Designing an antibody Fv against an Anaerovibrio cation transporter

How can an antibody grip a surface where greasy side chains sit among charges, hydroxyls and exposed backbone? This site on a cation transporter from Anaerovibrio poses that problem: covering its methionine, alanine and valine also shields nearby polar groups from water. All structures and binding effects described here are computed, not measured.

Target sequence: MKKNIKLDGLDCAVCAGKMEDGISKLEGVKSCKISYMSQRMIIDVEDGSYDTVMKSAKKIIHDLEPDVIING

Starting Fv: VH: QVQLVESGGGVVQPGRSLRLSCAASGFTFSDYDMHWVRQTPDRGLEWVAIINFDGTRKFYADSVKGRFTISRDNYKNTLYLQMNSLRAEDTAVYFCARTLEAHTSVQLMYYWGQGTLVTVSS VL: DIQMTQSPSTLSASVGDRVTITCRASQSIDDYLAWYQQKPGKAPKLLIYKASTLQTGVPSRFSGSGSGTEFTLTISGLQPDDFVTYYCLQYASLFTFGQGTKVEIK

Folding the sequences together gives this model.
């Protein structure tokens, strides 16, 4: 299951890369790509894992950039 | 397969304007962020501007802010650079470039055109 | 914005030599440093990104190292095709190229 999620306020290339690396390591994540130029995350998760993955992904994003608004 | 072709270069006087075009083929243009980069023998490579895949976000080098505008037409698969108030130091070969991947944290220039020469001279 | 200082401007070497090119950033860029190669009349070619990761298809005689503000490109065993120009690029905060290093024979 692939999702395109808006990350309002993401403006740091290093932070986007760290988010991408951290989220890609989560159990249930097939792939994660984050662009600060477009302020978007494209995440592909195993079916049935979405809610658990997104809880962890939001924590990773918030810990790196507390002001980012996750629309998805 | 990926092909980028710049055009619109030429000789212009200082203070004048010029619009460069970059025709794209061999990929889905509307998925990719695009750059302009310029080069002179004396100063080497200089990044000029980036525009994201849908054209909603644009960023410029300080040396061109307020004078240059990057834009794209995703129906025509064409990237543009509008250059106003041209100066002698804007004389360069101008390249357009595409990122390696779409929607990624790595916004590096990977596929390049062959360049178009802009000469700003009295 | 971030300035990049690349040295040397010109480097003379022989086939088979080991050479090192240095880039310094005016502030930390973590490992967001790329190296490009450019042959005369051609577009730049990406060699290394993230300071030390070889791009696919790049020969293993090229290596990169560094983090923070100091970075090196090392070419171990120069080949005839390596006598060209090299640029570093920071991509942590927009994009800034170094001034370039021309590697010349002899």
């Amino acid at each position: 299951m692939k999702k395109n999620i808006k990350l309002d306020g993401l403006d740091c290339a290093v932070c986007a890369g760290k988010m991408e690396d951290g989220i890609s390591k989560l159990e249930g994540v097939k792939s994660c790509k984050i662009s600060y130029m477009s302020q978007r995350m494209i995440i592909d998760v195993e079916d049935g894992s979405y809610d658990t993955v997104m809880k962890s992904a939001k924590k990773i994003i918030h810990d790196l950039e507390p002001d980012v608004i996750i629309n998805g | 397969q990926v092909q980028l072709v710049e055009s619109g270069g030429g000789v212009v006087q200082p203070g004048r304007s010029l619009r460069l075009s970059c025709a794209a083929s061999g990929f889905t243009f509307s998925d990719y962020d695009m750059h302009w980069v310029r080069q002179t023998p004396d100063r080497g490579l200089e990044w000029v501007a980036i525009i994201n895949f849908d054209g909603t976000r644009k960023f410029y080098a300080d040396s061109v802010k307020g004078r240059f505008t990057i834009s794209r037409d995703n129906y025509k698969n064409t990237l543009y650079l509008q250059m106003n108030s041209l100066r002698a130091e804007d004389t360069a070969v101008y390249f357009c470039a595409r990122t390696l991947e779409a929607h990624t944290s790595v916004q590096l220039m990977y596929y390049w055109g062959q360049g178009t020469l802009v000469t700003v001279s009295s | 914005d971030i300035q990049m200082t690349q040295s040397p401007s010109t480097l003379s070497a022989s086939v088979g030599d080991r050479v090192t090119i240095t880039c310094r950033a005016s502030q930390s860029i973590d490992d967001y440093l790329a190296w490009y190669q450019q042959k005369p009349g051609k577009a730049p070619k990406l060699l290394i990104y993230k300071a030390s990761t070889l791009q696919t298809g790049v020969p293993s005689r090229f290596s990169g190292s560094g983090s923070g503000t100091e970075f090196t490109l090392t070419i171990s065993g120069l080949q005839p095709d390596d006598f060209v120009t090299y640029y570093c690029l920071q991509y942590a905060s927009l994009f800034t190229f170094g001034q370039g290093t021309k590697v010349e024979i002899k």

H: and L: mark the binder's heavy and light chains, and residues without a prefix belong to the target. Numbering runs sequentially along each chain. Each step makes a substitution in the reference, the best design so far, and is compared with it.

1. What does H:T104H do in CDR-H3? Result: Predicted affinity is lower, and threonine stays. H:Thr104 only grazes Glu20 and the strand from Lys33 to Ser35. Histidine rests against Lys33, but that contact apparently does not repay the cost of accommodating a ring.

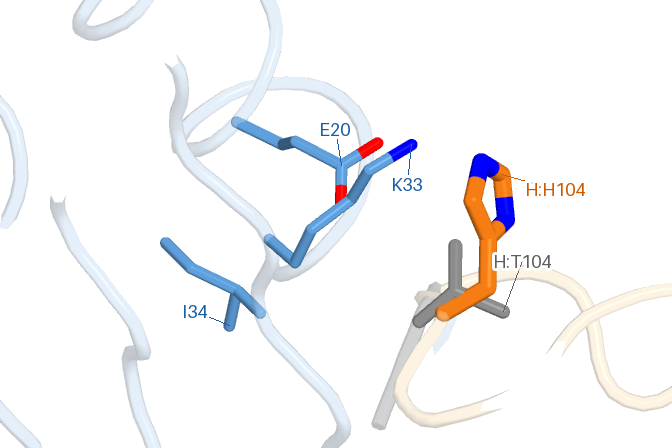
H:T104H is shown near Glu20, Lys33 and Ile34, with the old side chain gray, the new one orange and target residues blue. Each close-up shows one of several predicted models, with close polar atoms joined by dashes; the discussion ignores those that don't recur across predictions.

2. How does tryptophan fare at the same position, in H:T104W? Result: Computed binding goes down sharply. The model cannot place this variant reliably, so its contacts are unknown. Together with histidine, it suggests that this part of the loop tolerates bulk poorly.

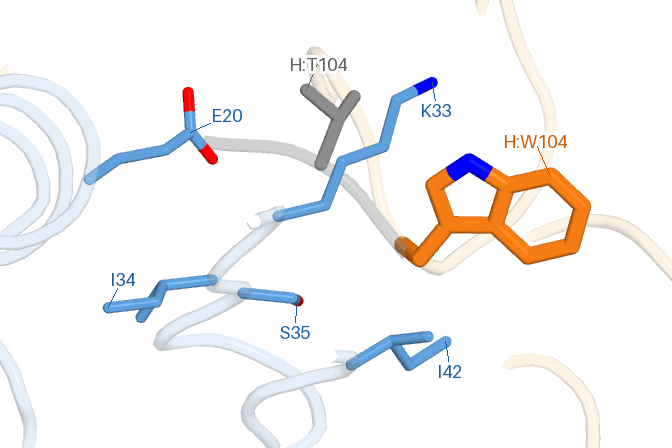
H:T104W is shown with Glu20, Lys33, Ile34, Ser35 and Ile42.

3. What follows from making the next residue acidic, with H:S105D? Result: The substitution is computed to be strongly unfavorable. H:Ser105 touches Ala16, hydrogen-bonds to Glu20 through both side chain and backbone, and pairs its backbone with that of Ile34. Aspartate yields no dependable structure of the complex, plausibly because it is larger and brings a negative charge toward Glu20.

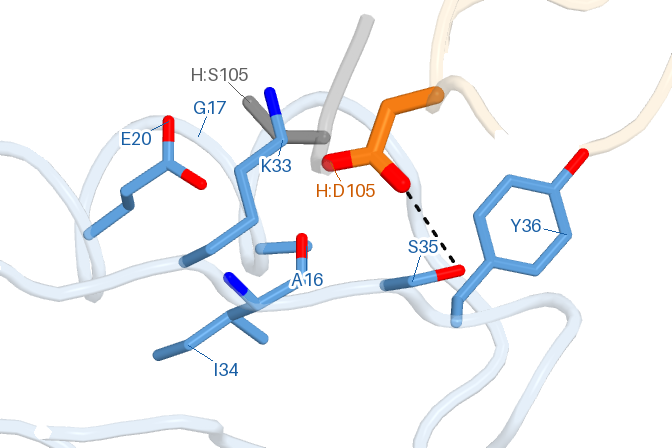
H:S105D is shown among Ala16, Glu20, Ile34 and Tyr36.

4. What happens when L:L94P puts proline into CDR-L3? Result: The variant is a poorer predicted binder. L:Leu94 brushes Tyr36 and Met37, while proline brushes only Tyr36. Elsewhere, H:Ser105 loses its Ala16 contact and its backbone hydrogen bond to Glu20, so the constrained proline may shift how the whole Fv sits.

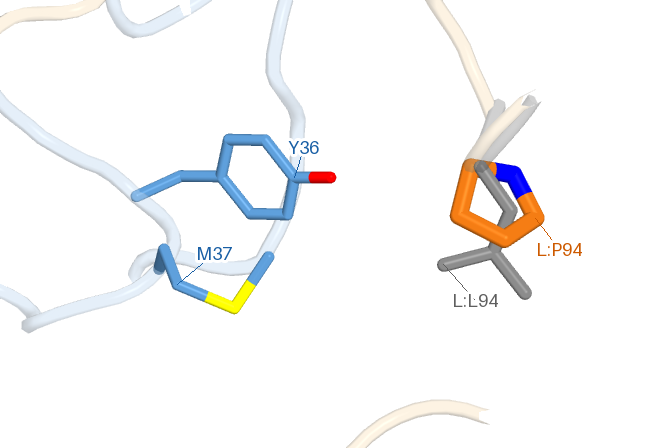
L:L94P is shown beside Tyr36 and Met37.

5. What is the effect of exchanging positive side chains in CDR-H2, with H:R57K? Result: Predicted affinity is much lower. H:Arg57 hydrogen-bonds to the Met37 backbone and lies against Ser38 and Gln39. With lysine, the binding geometry is uncertain. Charge alone seems insufficient without arginine's reach and flat, hydrogen-donating guanidinium group.

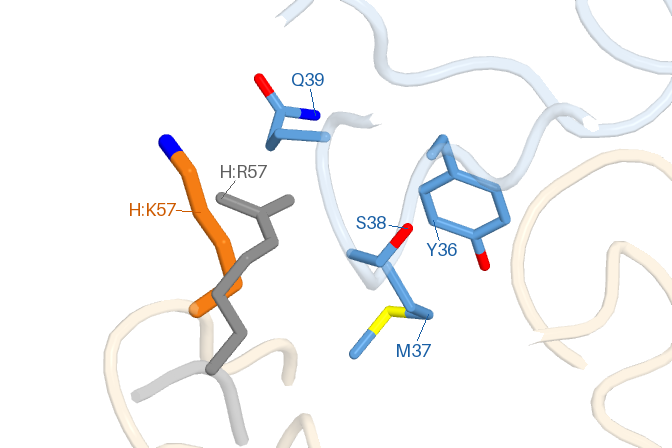
H:R57K is shown with Tyr36, Met37, Ser38 and Gln39.

6. What does a hydroxyl do on a nearby CDR-H2 ring, in H:F53Y? Result: Computed binding is essentially unchanged, and the reference keeps H:Phe53. Either ring leans on Ser38, and the hydroxyl appears to add nothing useful.

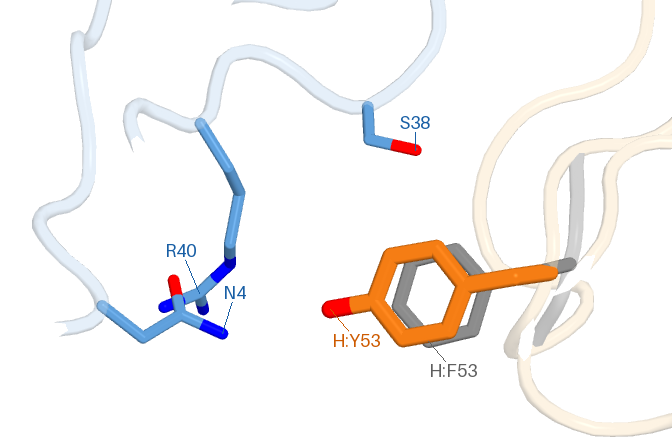
H:F53Y is shown near Asn4, Ser38 and Arg40.

7. How does a positive charge near Glu20 fare, with H:S105R? Result: This is a far poorer predicted binder. No trustworthy arrangement of the complex emerges. Arginine could in principle pair with glutamate, but it is probably too long for a position where serine's backbone lies against Ile34.

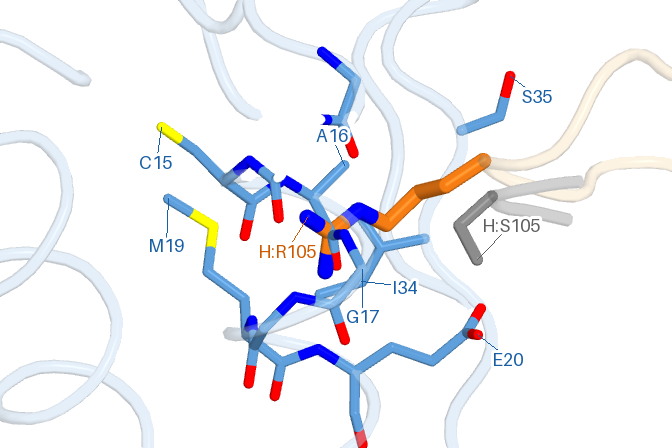
H:S105R is overlaid on the reference pose, near Ala16, Gly17, Glu20 and Ile34.

8. And a positive charge one residue earlier, with H:T104K? Result: Computed binding goes down steeply. Threonine's light contacts give way to a complex too uncertain to interpret. Repulsion from Lys33 may contribute, although all the replacements tried here share greater size and the loss of threonine's branched, hydroxyl-bearing shape.

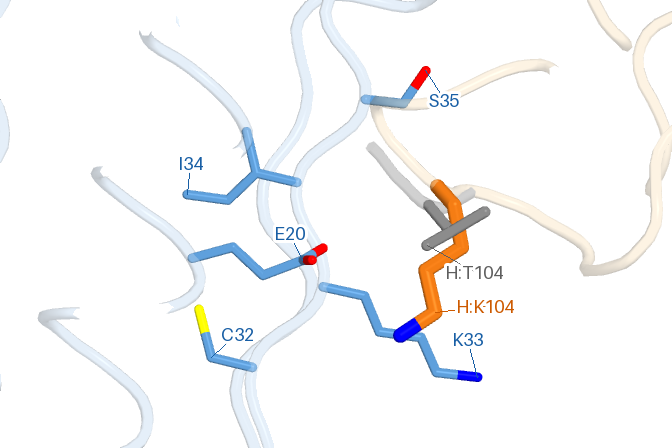
H:T104K is overlaid on the reference pose, near Glu20, Lys33 and Ser35.

9. What does a hydroxyl do on another CDR-H2 ring, in H:F59Y? Result: It is computed to be highly unfavorable. H:Phe59 helps surround Met37, along with H:Ile50 and L:Phe95. The tyrosine variant cannot be positioned with confidence, but a polar group may be costly to fit into this nonpolar cluster.

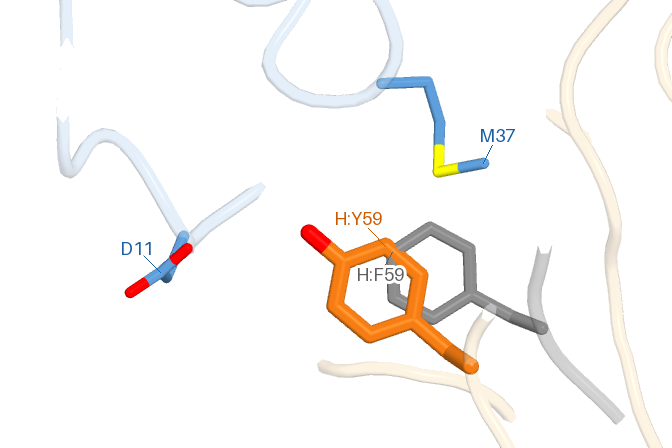
H:F59Y is shown with Asp11 and Met37.

10. What about removing a hydroxyl in CDR-L3, with L:Y91F? Result: Predicted affinity is higher, and this variant becomes the reference. Both rings only skim Ala13, and H:Ser105 loses its backbone hydrogen bond to Glu20. These contacts do not explain the gain.

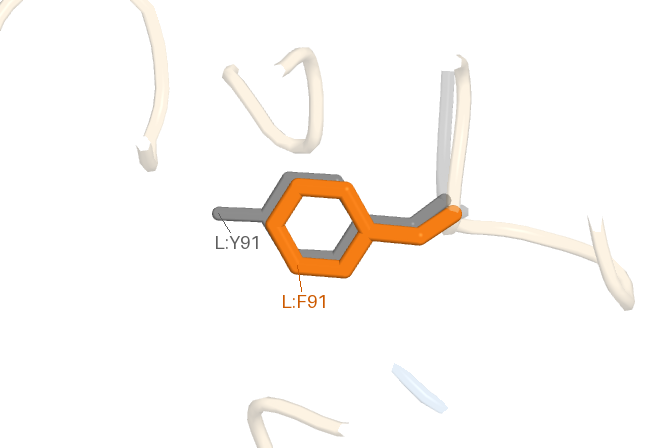
L:Y91F is shown with no target residue close enough to draw.

11. How does a larger ring in CDR-L1 fare, with L:Y32W? Result: Computed binding goes up, and the substitution joins L:Y91F in the reference. L:Tyr32 contacts Ala13 and Val14 and hydrogen-bonds to the Ala13 backbone. Tryptophan gives up that bond but extends the packing to Gly17, where the absence of a side chain probably lets a broad ring lie close to the helix. CDR-H3 adjusts too, which may contribute: H:Thr104 settles against Lys33, while H:Ser105 leaves Ala16 and gains hydrogen bonds to the backbone of Ile34 and Tyr36.

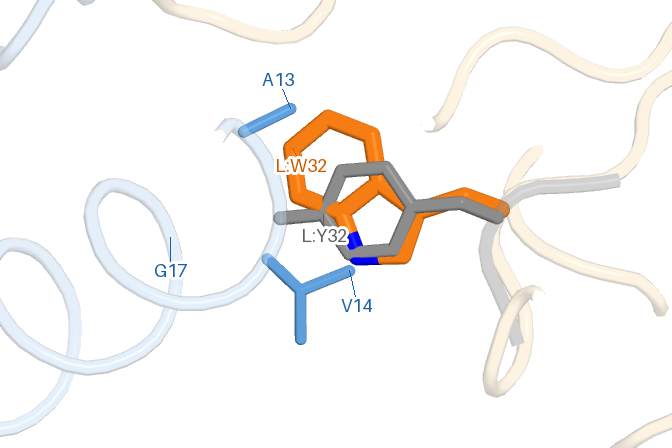
L:Y32W is shown beside Ala13, Val14 and Gly17.

12. What happens when H:Q107E turns a CDR-H3 amide into an acid? Result: The variant is a better predicted binder and is carried forward as the reference. H:Gln107 hydrogen-bonds to Ser35 and touches Met37. Glutamate, similar in shape, keeps the Met37 contact but loses the bond. Longer-range electrostatics might help, but the contacts leave the improvement unexplained.

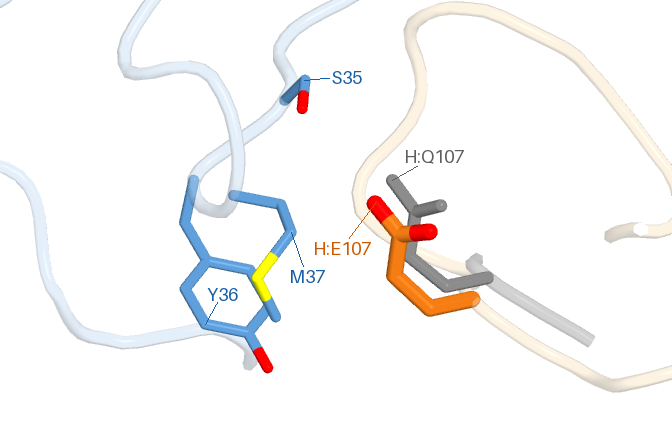
H:Q107E is shown with Ser35, Tyr36 and Met37.

13. What does a nonpolar side chain do in H:S105L? Result: Predicted affinity is far lower. In the current reference, H:Ser105 nestles against Tyr36 and uses its hydroxyl to bond with the backbone of Ile34 and Tyr36. Leucine gives no reliable binding geometry, likely because it needs more room and its side chain cannot form those bonds.

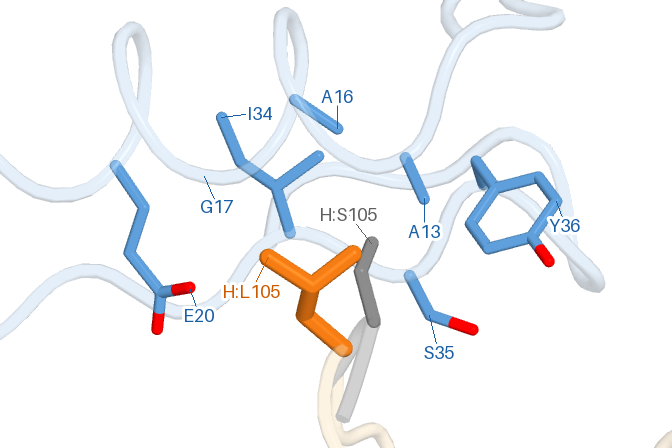
H:S105L is shown among Ala16, Glu20, Ile34 and Tyr36.

14. How does proline fare in CDR-H2, with H:R57P? Result: The change is computed to be very unfavorable. H:Arg57 now stretches along Met37, Ser38 and Gln39, still bonding to the Met37 backbone. The variant's contacts cannot be established. Like lysine, proline lacks the guanidinium group, and it may also distort the antibody's backbone.

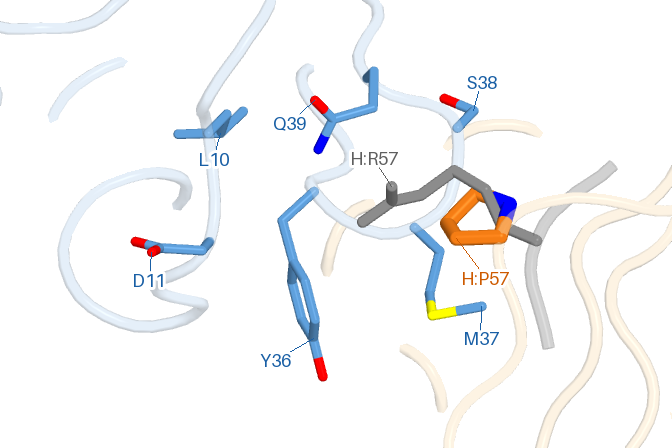
H:R57P is shown near Met37, Ser38 and Gln39.

15. What does an aromatic ring do in H:S105F? Result: Computed binding goes down by a wide margin, and serine stays. Its close hydrogen bonding to Ile34 and Tyr36 is exchanged for an unresolved binding mode. As with aspartate, arginine and leucine, the likely cause is added bulk together with loss of the hydroxyl.

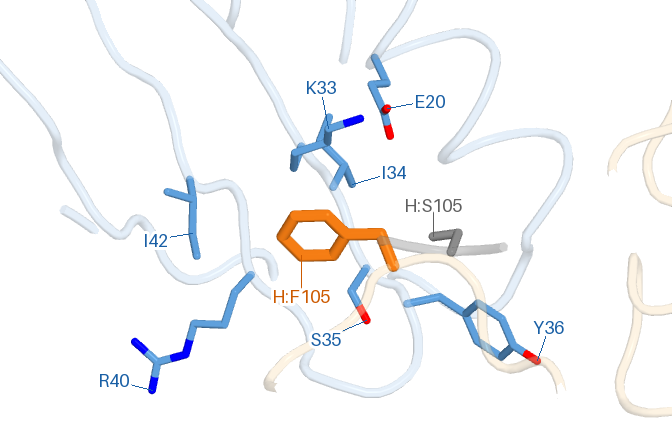
H:S105F is shown with Glu20, Ile34, Ser35 and Tyr36.

The best design overall combines L:Y91F, L:Y32W and H:Q107E. It is a far better predicted binder than the starting Fv, and its interface is modelled with confidence.

Final Fv: VH: QVQLVESGGGVVQPGRSLRLSCAASGFTFSDYDMHWVRQTPDRGLEWVAIINFDGTRKFYADSVKGRFTISRDNYKNTLYLQMNSLRAEDTAVYFCARTLEAHTSVELMYYWGQGTLVTVSS VL: DIQMTQSPSTLSASVGDRVTITCRASQSIDDWLAWYQQKPGKAPKLLIYKASTLQTGVPSRFSGSGSGTEFTLTISGLQPDDFVTYYCLQFASLFTFGQGTKVEIK

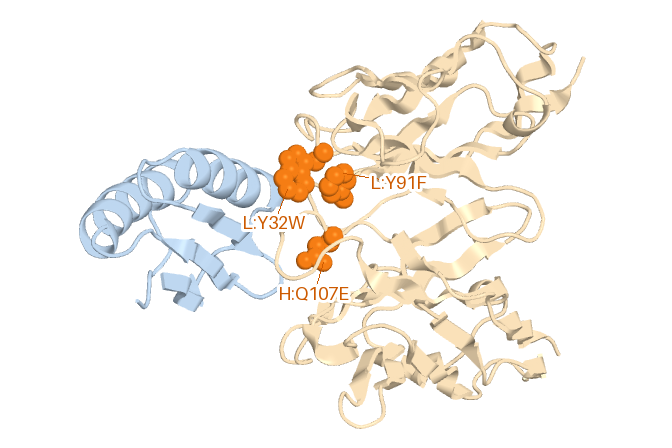
The final complex is shown with the target pale blue, the binder pale orange and the side chains that differ from the start as orange spheres.

What does this target want from a binder? Around Met37, the predictions favor a largely nonpolar enclosure of H:Ile50, H:Phe59 and L:Phe95, joined by H:Glu107, with H:Arg57 bonding to the target backbone. Next to it, Ser38 hydrogen-bonds with H:Asn52 and accepts either phenylalanine or tyrosine at H:53. Along the strand, they favor small hydroxyl-bearing residues, H:Thr104 against Lys33 and H:Ser105 against Ile34 and Tyr36, while H:His103 covers Ile42. On the helix, they favor the broad ring of L:Trp32, with L:Phe91 at the fringe and L:Asp30 forming a salt bridge to Lys18. The roles of H:Ile50, H:Asn52, H:His103, L:Asp30 and L:Phe95 rest on modelled contacts alone, since none is varied.

The predictions argue against larger side chains at H:104 and H:105, lysine or proline at H:57, a ring hydroxyl at H:59 and proline at L:94. Even conservative substitutions need judging by position: phenylalanine to tyrosine is computed to be neutral beside Ser38 but very costly beside Met37.